A lone tryptophan sits among the strands that form the binding site on the target, an RHS repeat domain-containing protein from Eubacteriales. It shares this surface with tyrosines, small nonpolar residues and several charged side chains. The binder is a helical minibinder of 93 residues. None of these binders has been made or tested; the structures and the effects on binding are all predictions.

Target sequence: MDPWGRVHQIETAEGGKENFTYDYTGHITSTTDANGGVITYRYNSQGKVCEIIDQEGNSETFRYDREGRRIFHEDRIGNQVRTTYNVDGNPVLERACDYLGENEVTRSWEYDDIGNVKKAVAGGFCYTYEYRPDGKLIKKLLYKISGA

Starting binder, the initial reference: SLSERDRRLISEIIEELEDIIDDLSDILEELENSDGNISEDDEEDIEFLRRAIEIREEFLEEVKRGSRPPYFYKFLFEEQSIEMKRIIREYRR

Predicted starting complex, target first:
Amino acid sequence: MDPWGRVHQIETAEGGKENFTYDYTGHITSTTDANGGVITYRYNSQGKVCEIIDQEGNSETFRYDREGRRIFHEDRIGNQVRTTYNVDGNPVLERACDYLGENEVTRSWEYDDIGNVKKAVAGGFCYTYEYRPDGKLIKKLLYKISGA
Amino acid sequence: SLSERDRRLISEIIEELEDIIDDLSDILEELENSDGNISEDDEEDIEFLRRAIEIREEFLEEVKRGSRPPYFYKFLFEEQSIEMKRIIREYRR
């Protein structure tokens, strides 16, 4: 325990010890397991995790817009997802690709005036939905987009 | 080449797709074997379920073939899984 009551070490059932470090704001900046494996966490100025570095030094990264919504993710082998949002804060397009920027695949959404999903597209398939004013789903369709 | 993490991911996708197909098939069977008259709304639901099952079976076979990178299947599966689980919940209410 540090002076602020944050846990710096726990003991596992097998008697091993796990350790934690923190930044000045109280966010965990590292964990060290009983075998000495270290995972590191980094945060942006919004206090959101922007990088995770695993025990082998491979990193996973995240980017956020001014509203704190995730707009980019890159996993440890370099696969990337980019997300675009509408003015209401709902995602409208995600584009995934590999570390070379190739093998792109997308998914997208459209919303009605009150924020219900009325159309979703992924993998060559399209879902459409219709709702009553109270939000109850009254119709659903699923079809394949030719040549997708 | 697939890492152990990638193989686990593909295995989890396969298992979850099989569960979804089973759930959809149970619902379809229940609708097709109802004792009452089949309404036009029931016929639309039966048609929707048959198509949803067919598409999930095709996707399952594609995942098992593994011709695309694992993230490709993860990306497509996540969206489709959310939609199917919501629909399954609606029918079992």

Variant 1 carries D45->P in binder helix 2, where D45 forms a salt bridge with target K140. The substitution is predicted to leave the binder less able to bind. No reliable pose emerges, but proline cannot supply the charge and may also distort the helix.

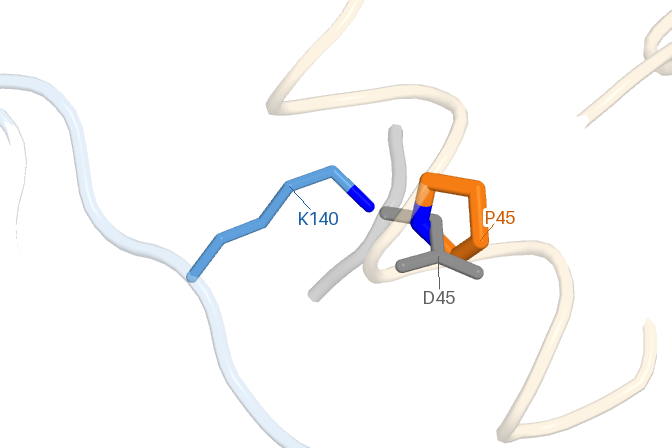
D45->P beside target K140, with the old side chain gray, the new one orange and the target blue. Dashes in these pictures mark polar contacts in a single prediction; the text follows the consensus of the predictions, so the two can differ.

Variant 2 makes M84->E in helix 3, where the methionine rests against target Y127. Relative to the reference, modelled binding is essentially unchanged. The glutamate finds no lasting partner and the pose shifts, bringing binder F72 against target C97, N103 and E104, which may offset the losses. The reference is kept.

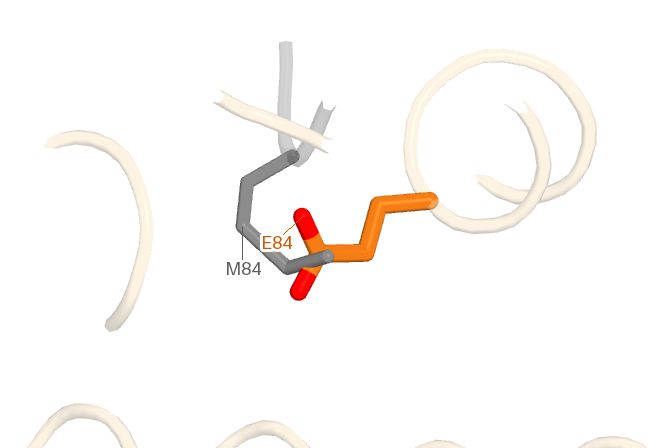
M84->E, with the old binder laid onto the new pose and no target residue near enough to draw.

Variant 3 combines R56->L, Y71->F and I87->V. On the target, Y127 takes a hydrogen bond from binder R56, and K140 meets binder I87. Binder Y71 lies against target N79, A96, C97 and D98 and hydrogen bonds to the backbone of D98 and N103. Together the substitutions are predicted to make a much tighter binder, which becomes the reference. F71 gives up the hydrogen bonds and reaches target V81, V87 keeps the K140 contact, and L56 has no stable partner. Binder P69 and F72 gain contacts around target D98. A less polar ring may settle better into this patch, although no single substitution can be credited.

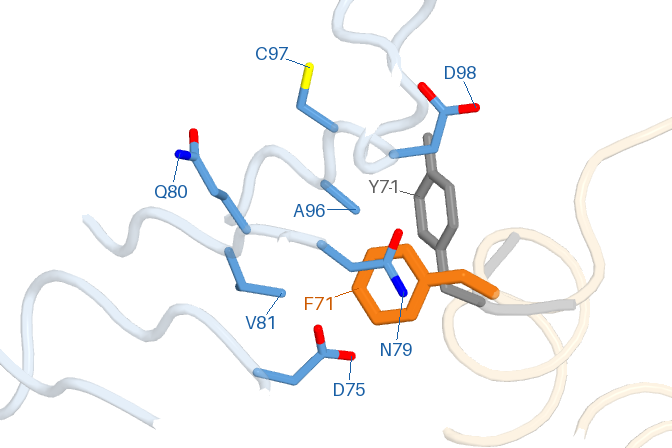
Y71->F among target N79, V81, A96, C97 and D98.

Variant 4 carries R68->K, F75->L and E90->Y. Binder loop residue R68 grazes target V105. In helix 3, F75 covers target V81, E94, A96, V105, T106 and R107, and E90 meets target L137. Under these substitutions, computed binding is far worse. K68 has no persistent contact, L75 only skims target V81, A96 and R107, and Y90 just reaches target K136. Thinner packing is a plausible cause, but the three effects cannot be separated.

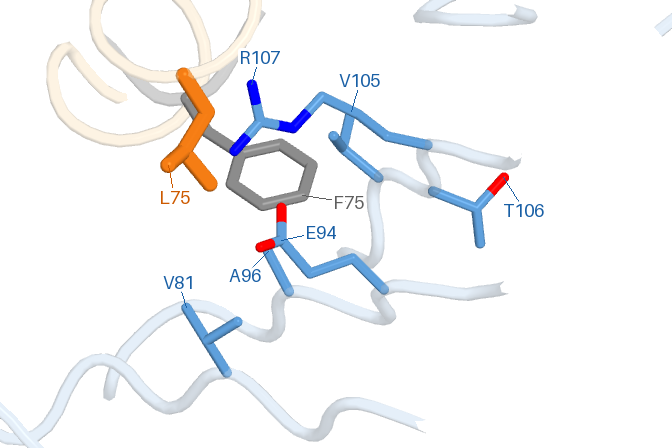
F75->L over target V81, E94, A96, V105, T106 and R107.

Variant 5 makes E83->Q in helix 3, where the glutamate contacts target A120, Y127 and Y129 and hydrogen bonds to Y129. With glutamine in place, the target is predicted to be engaged about as well as by the reference, which is retained. The amide preserves all these contacts, suggesting that shape and hydrogen bonding matter here more than charge.

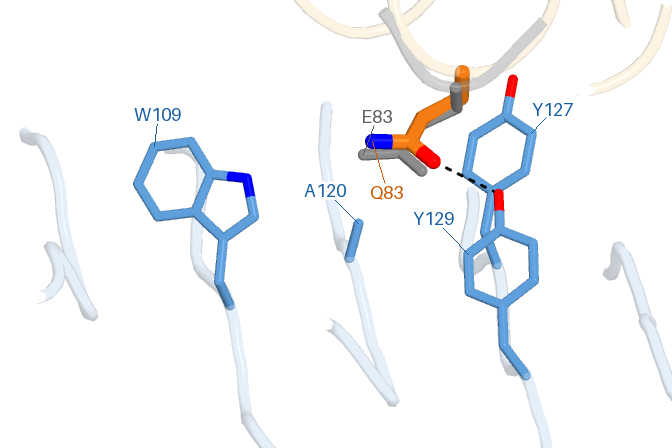
E83->Q with target W109, A120, Y127 and Y129.

Variant 6 carries F75->I alone, replacing the ring that spans the target strands from V81 to R107. This is expected to leave affinity roughly intact, and it is not adopted. Isoleucine still contacts target A96, V105 and R107, while binder E79 gains a salt bridge to R107. An aromatic ring therefore seems dispensable if the middle of the patch stays covered.

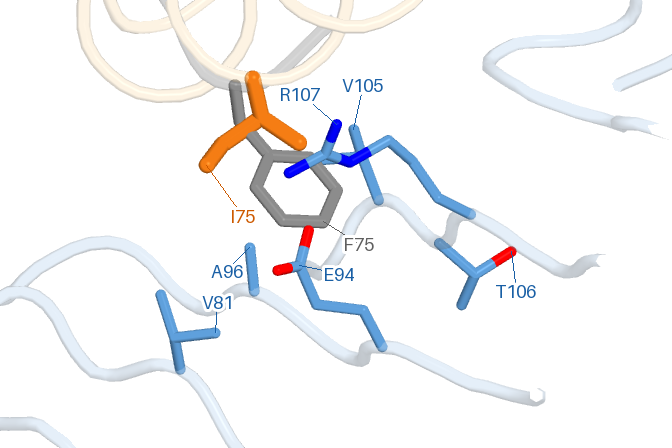
F75->I over target V81, E94, A96, V105, T106 and R107.

Variant 7 makes E78->K in helix 3, at a glutamate that forms a salt bridge with target R107. The substitution is predicted to leave the binder far less able to bind. Lysine places a positive charge beside the arginine, and binder E79 loses its hydrogen bond to target W109. Exchanging attraction for repulsion probably unsettles this stretch of the helix.

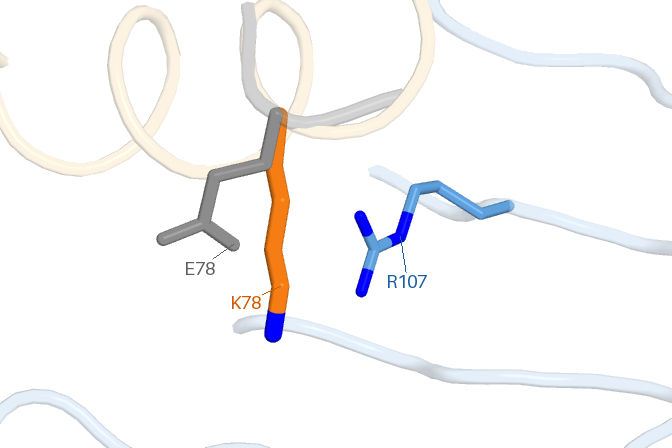
E78->K beside target R107.

Variant 8 carries L76->N in helix 3, where leucine fits against target V105, A122 and G123. Relative to the reference, modelled binding deteriorates. Asparagine hydrogen bonds to the G123 backbone but no longer reaches V105 or A122. One polar bond apparently does not repay the lost nonpolar packing.

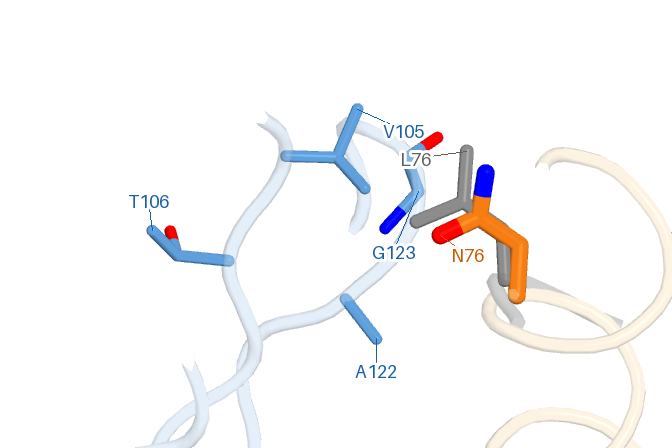
L76->N with target V105, T106, A122 and G123.

Variant 9 makes E58->Q in helix 2, where the glutamate pairs with target K144. By prediction, the binder is neither tighter nor looser, and the reference stands. Glutamine holds no lasting contact, so the salt bridge seems to contribute little, as is common for ion pairs exposed to water.

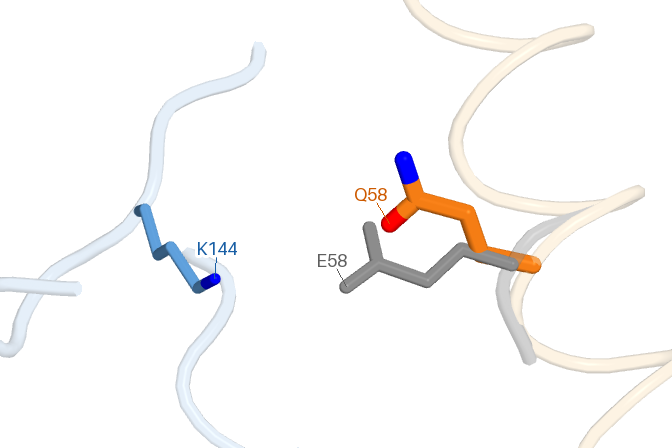
E58->Q beside target K144.

Variant 10 combines D45->P, E79->Y and E90->L. Binder D45 pairs with target K140, and E90 touches target L137. E79, in helix 3, lies against target W109 and A122 and hydrogen bonds to the tryptophan. Under these substitutions, predicted binding is worse. P45 loses the salt bridge, Y79 turns toward target A120 and Y127, and L90 only brushes K140. Because D45->P is unfavorable alone, it could account for the decline, leaving the other two effects unresolved.

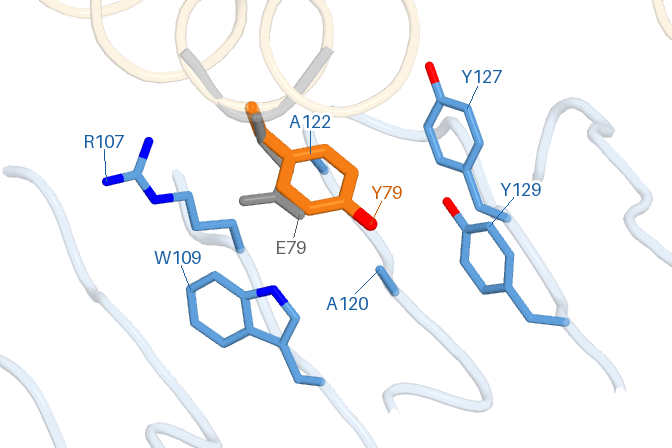
E79->Y among target R107, W109, A120, A122, Y127 and Y129.

Variant 11 makes Y91->I near the end of helix 3, where tyrosine both leans on target K140 and hydrogen bonds to it. With isoleucine in place, the target is predicted to be engaged better than by the reference, and this variant takes over that role. I91 keeps the packing without the hydrogen bond. A compact aliphatic group may suit the lysine's hydrocarbon stem, although the contacts alone do not explain the gain.

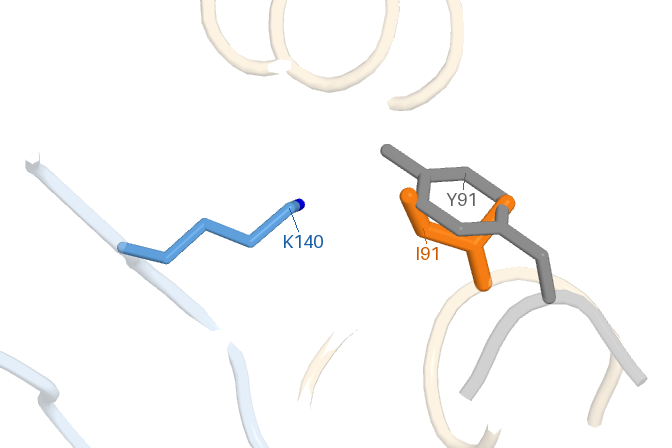
Y91->I beside target K140.

Variant 12 carries I55->L, R68->L and E83->Q. Binder I55, in helix 2, sits against target F125, L142 and Y143, R68 grazes target V105, and E83 meets target A120, Y127 and Y129. The set is expected to leave affinity about where it is and is not carried forward. L55 keeps its partners and adds target K144, L68 makes no regular contact, and Q83 again mimics glutamate. The conservative changes at positions 55 and 83 probably preserve what matters there.

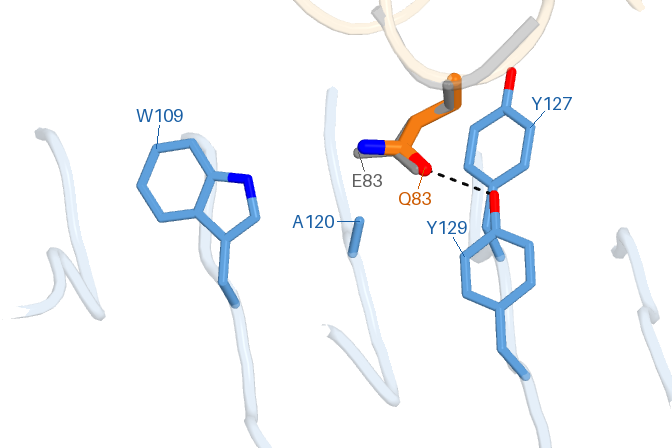
E83->Q with target W109, A120, Y127 and Y129.

Variant 13 combines D45->S, F75->Y and E78->R. The two binder acids form salt bridges with target K140 and R107, respectively, and F75 covers the patch around target A96 and V105. The variant is predicted to be far less able to bind. S45 hydrogen bonds to K140 and Y75 to target E94 and R107, while R78 brings a like charge close to R107. Repulsion is the likeliest cause, given the result for E78->K alone, though the other substitutions may contribute.

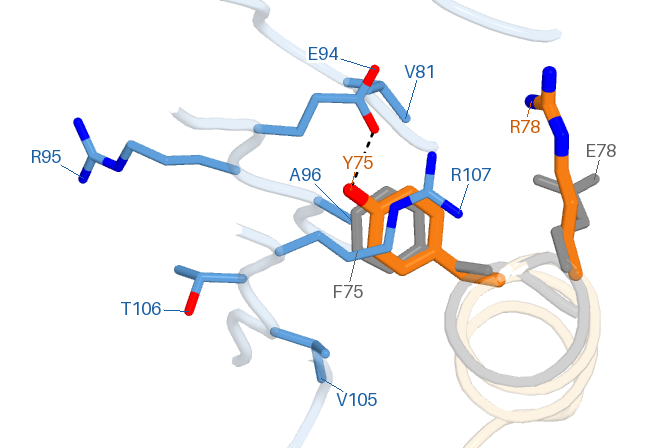
F75->Y and E78->R with target V81, E94, A96, V105 and R107.

Variant 14 carries E58->Q, L76->Y and Q80->N. Binder E58 pairs with target K144, L76 contacts target V105, A122 and G123, and binder Q80, in helix 3, hydrogen bonds to target Y127. Computed binding persists nearly unchanged, so the reference remains. Q58 scarcely reaches K144, whereas Y76 and N80 keep their predecessors' contacts. Unlike asparagine, tyrosine at position 76 still covers the nonpolar patch, which may explain why it is tolerated.

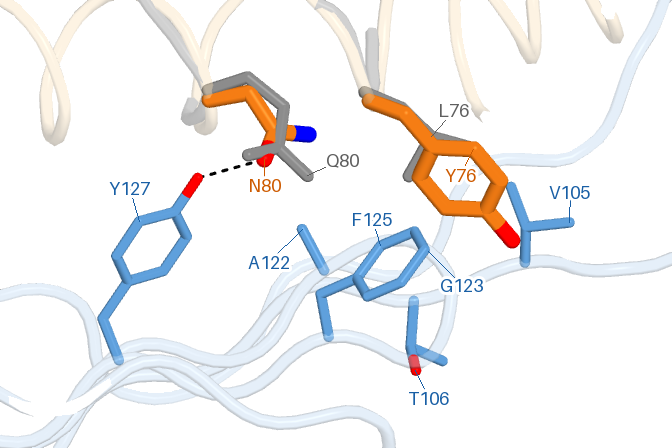
L76->Y and Q80->N with target V105, A122, G123, F125 and Y127.

Variant 15 combines A52->V, F71->H and E83->W. Binder A52, in helix 2, lightly touches target L142, F71 rests on target N79, V81 and A96, and E83 hydrogen bonds to target Y129 beside A120 and Y127. The result is predicted to be a much looser binder. V52 packs against L142, H71 trades target V81 for C97 and D98, and W83 lies on target V117 and Y129 without the hydrogen bond. Added polarity at position 71 or bulk at 83 could be responsible, but neither is isolated.

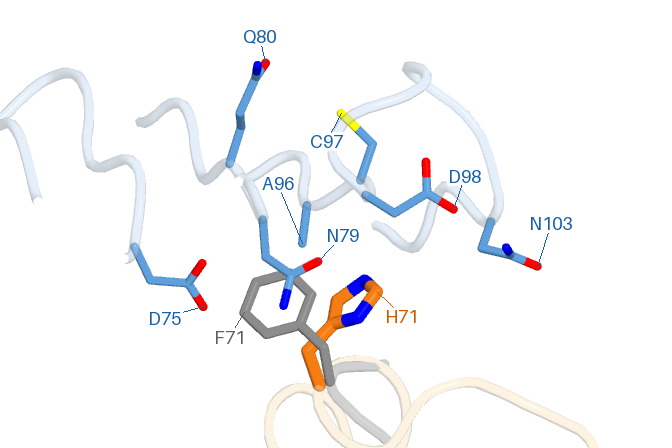
F71->H among target N79, A96, C97, D98 and N103.

The best design overall is variant 11, which carries R56->L, Y71->F, I87->V and Y91->I. It is predicted to bind far better than the starting binder, and its interface is modelled with confidence.

Final sequence: SLSERDRRLISEIIEELEDIIDDLSDILEELENSDGNISEDDEEDIEFLRRAIEILEEFLEEVKRGSRPPFFYKFLFEEQSIEMKRVIREIRR

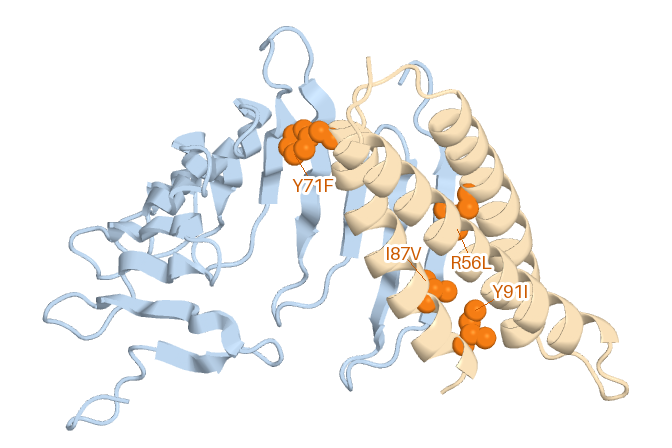
The whole final complex, with the target pale blue, the binder pale orange and the side chains that differ from the start as orange spheres.

The predictions favor a binder that lays helix 3 across the target strands, with nonpolar side chains at positions 71, 72, 75 and 76 covering target V81, A96, V105 and A122. Isoleucine is tolerated at 75, and apparently tyrosine at 76. They also favor an acid at binder position 78 facing target R107, and glutamate or glutamine at 83 to hydrogen bond with target Y129. Binder E79 meets target W109, although its separate contribution is unknown. Around target K140, the preferred arrangement is aspartate at binder position 45 with compact aliphatic residues at 87 and 91, while binder F48 and I55 cover the region of target L142. Charge at binder position 58 appears optional. The predictions argue against a positive charge at 78 above all, and also against proline at 45 and a small polar residue such as asparagine at 76.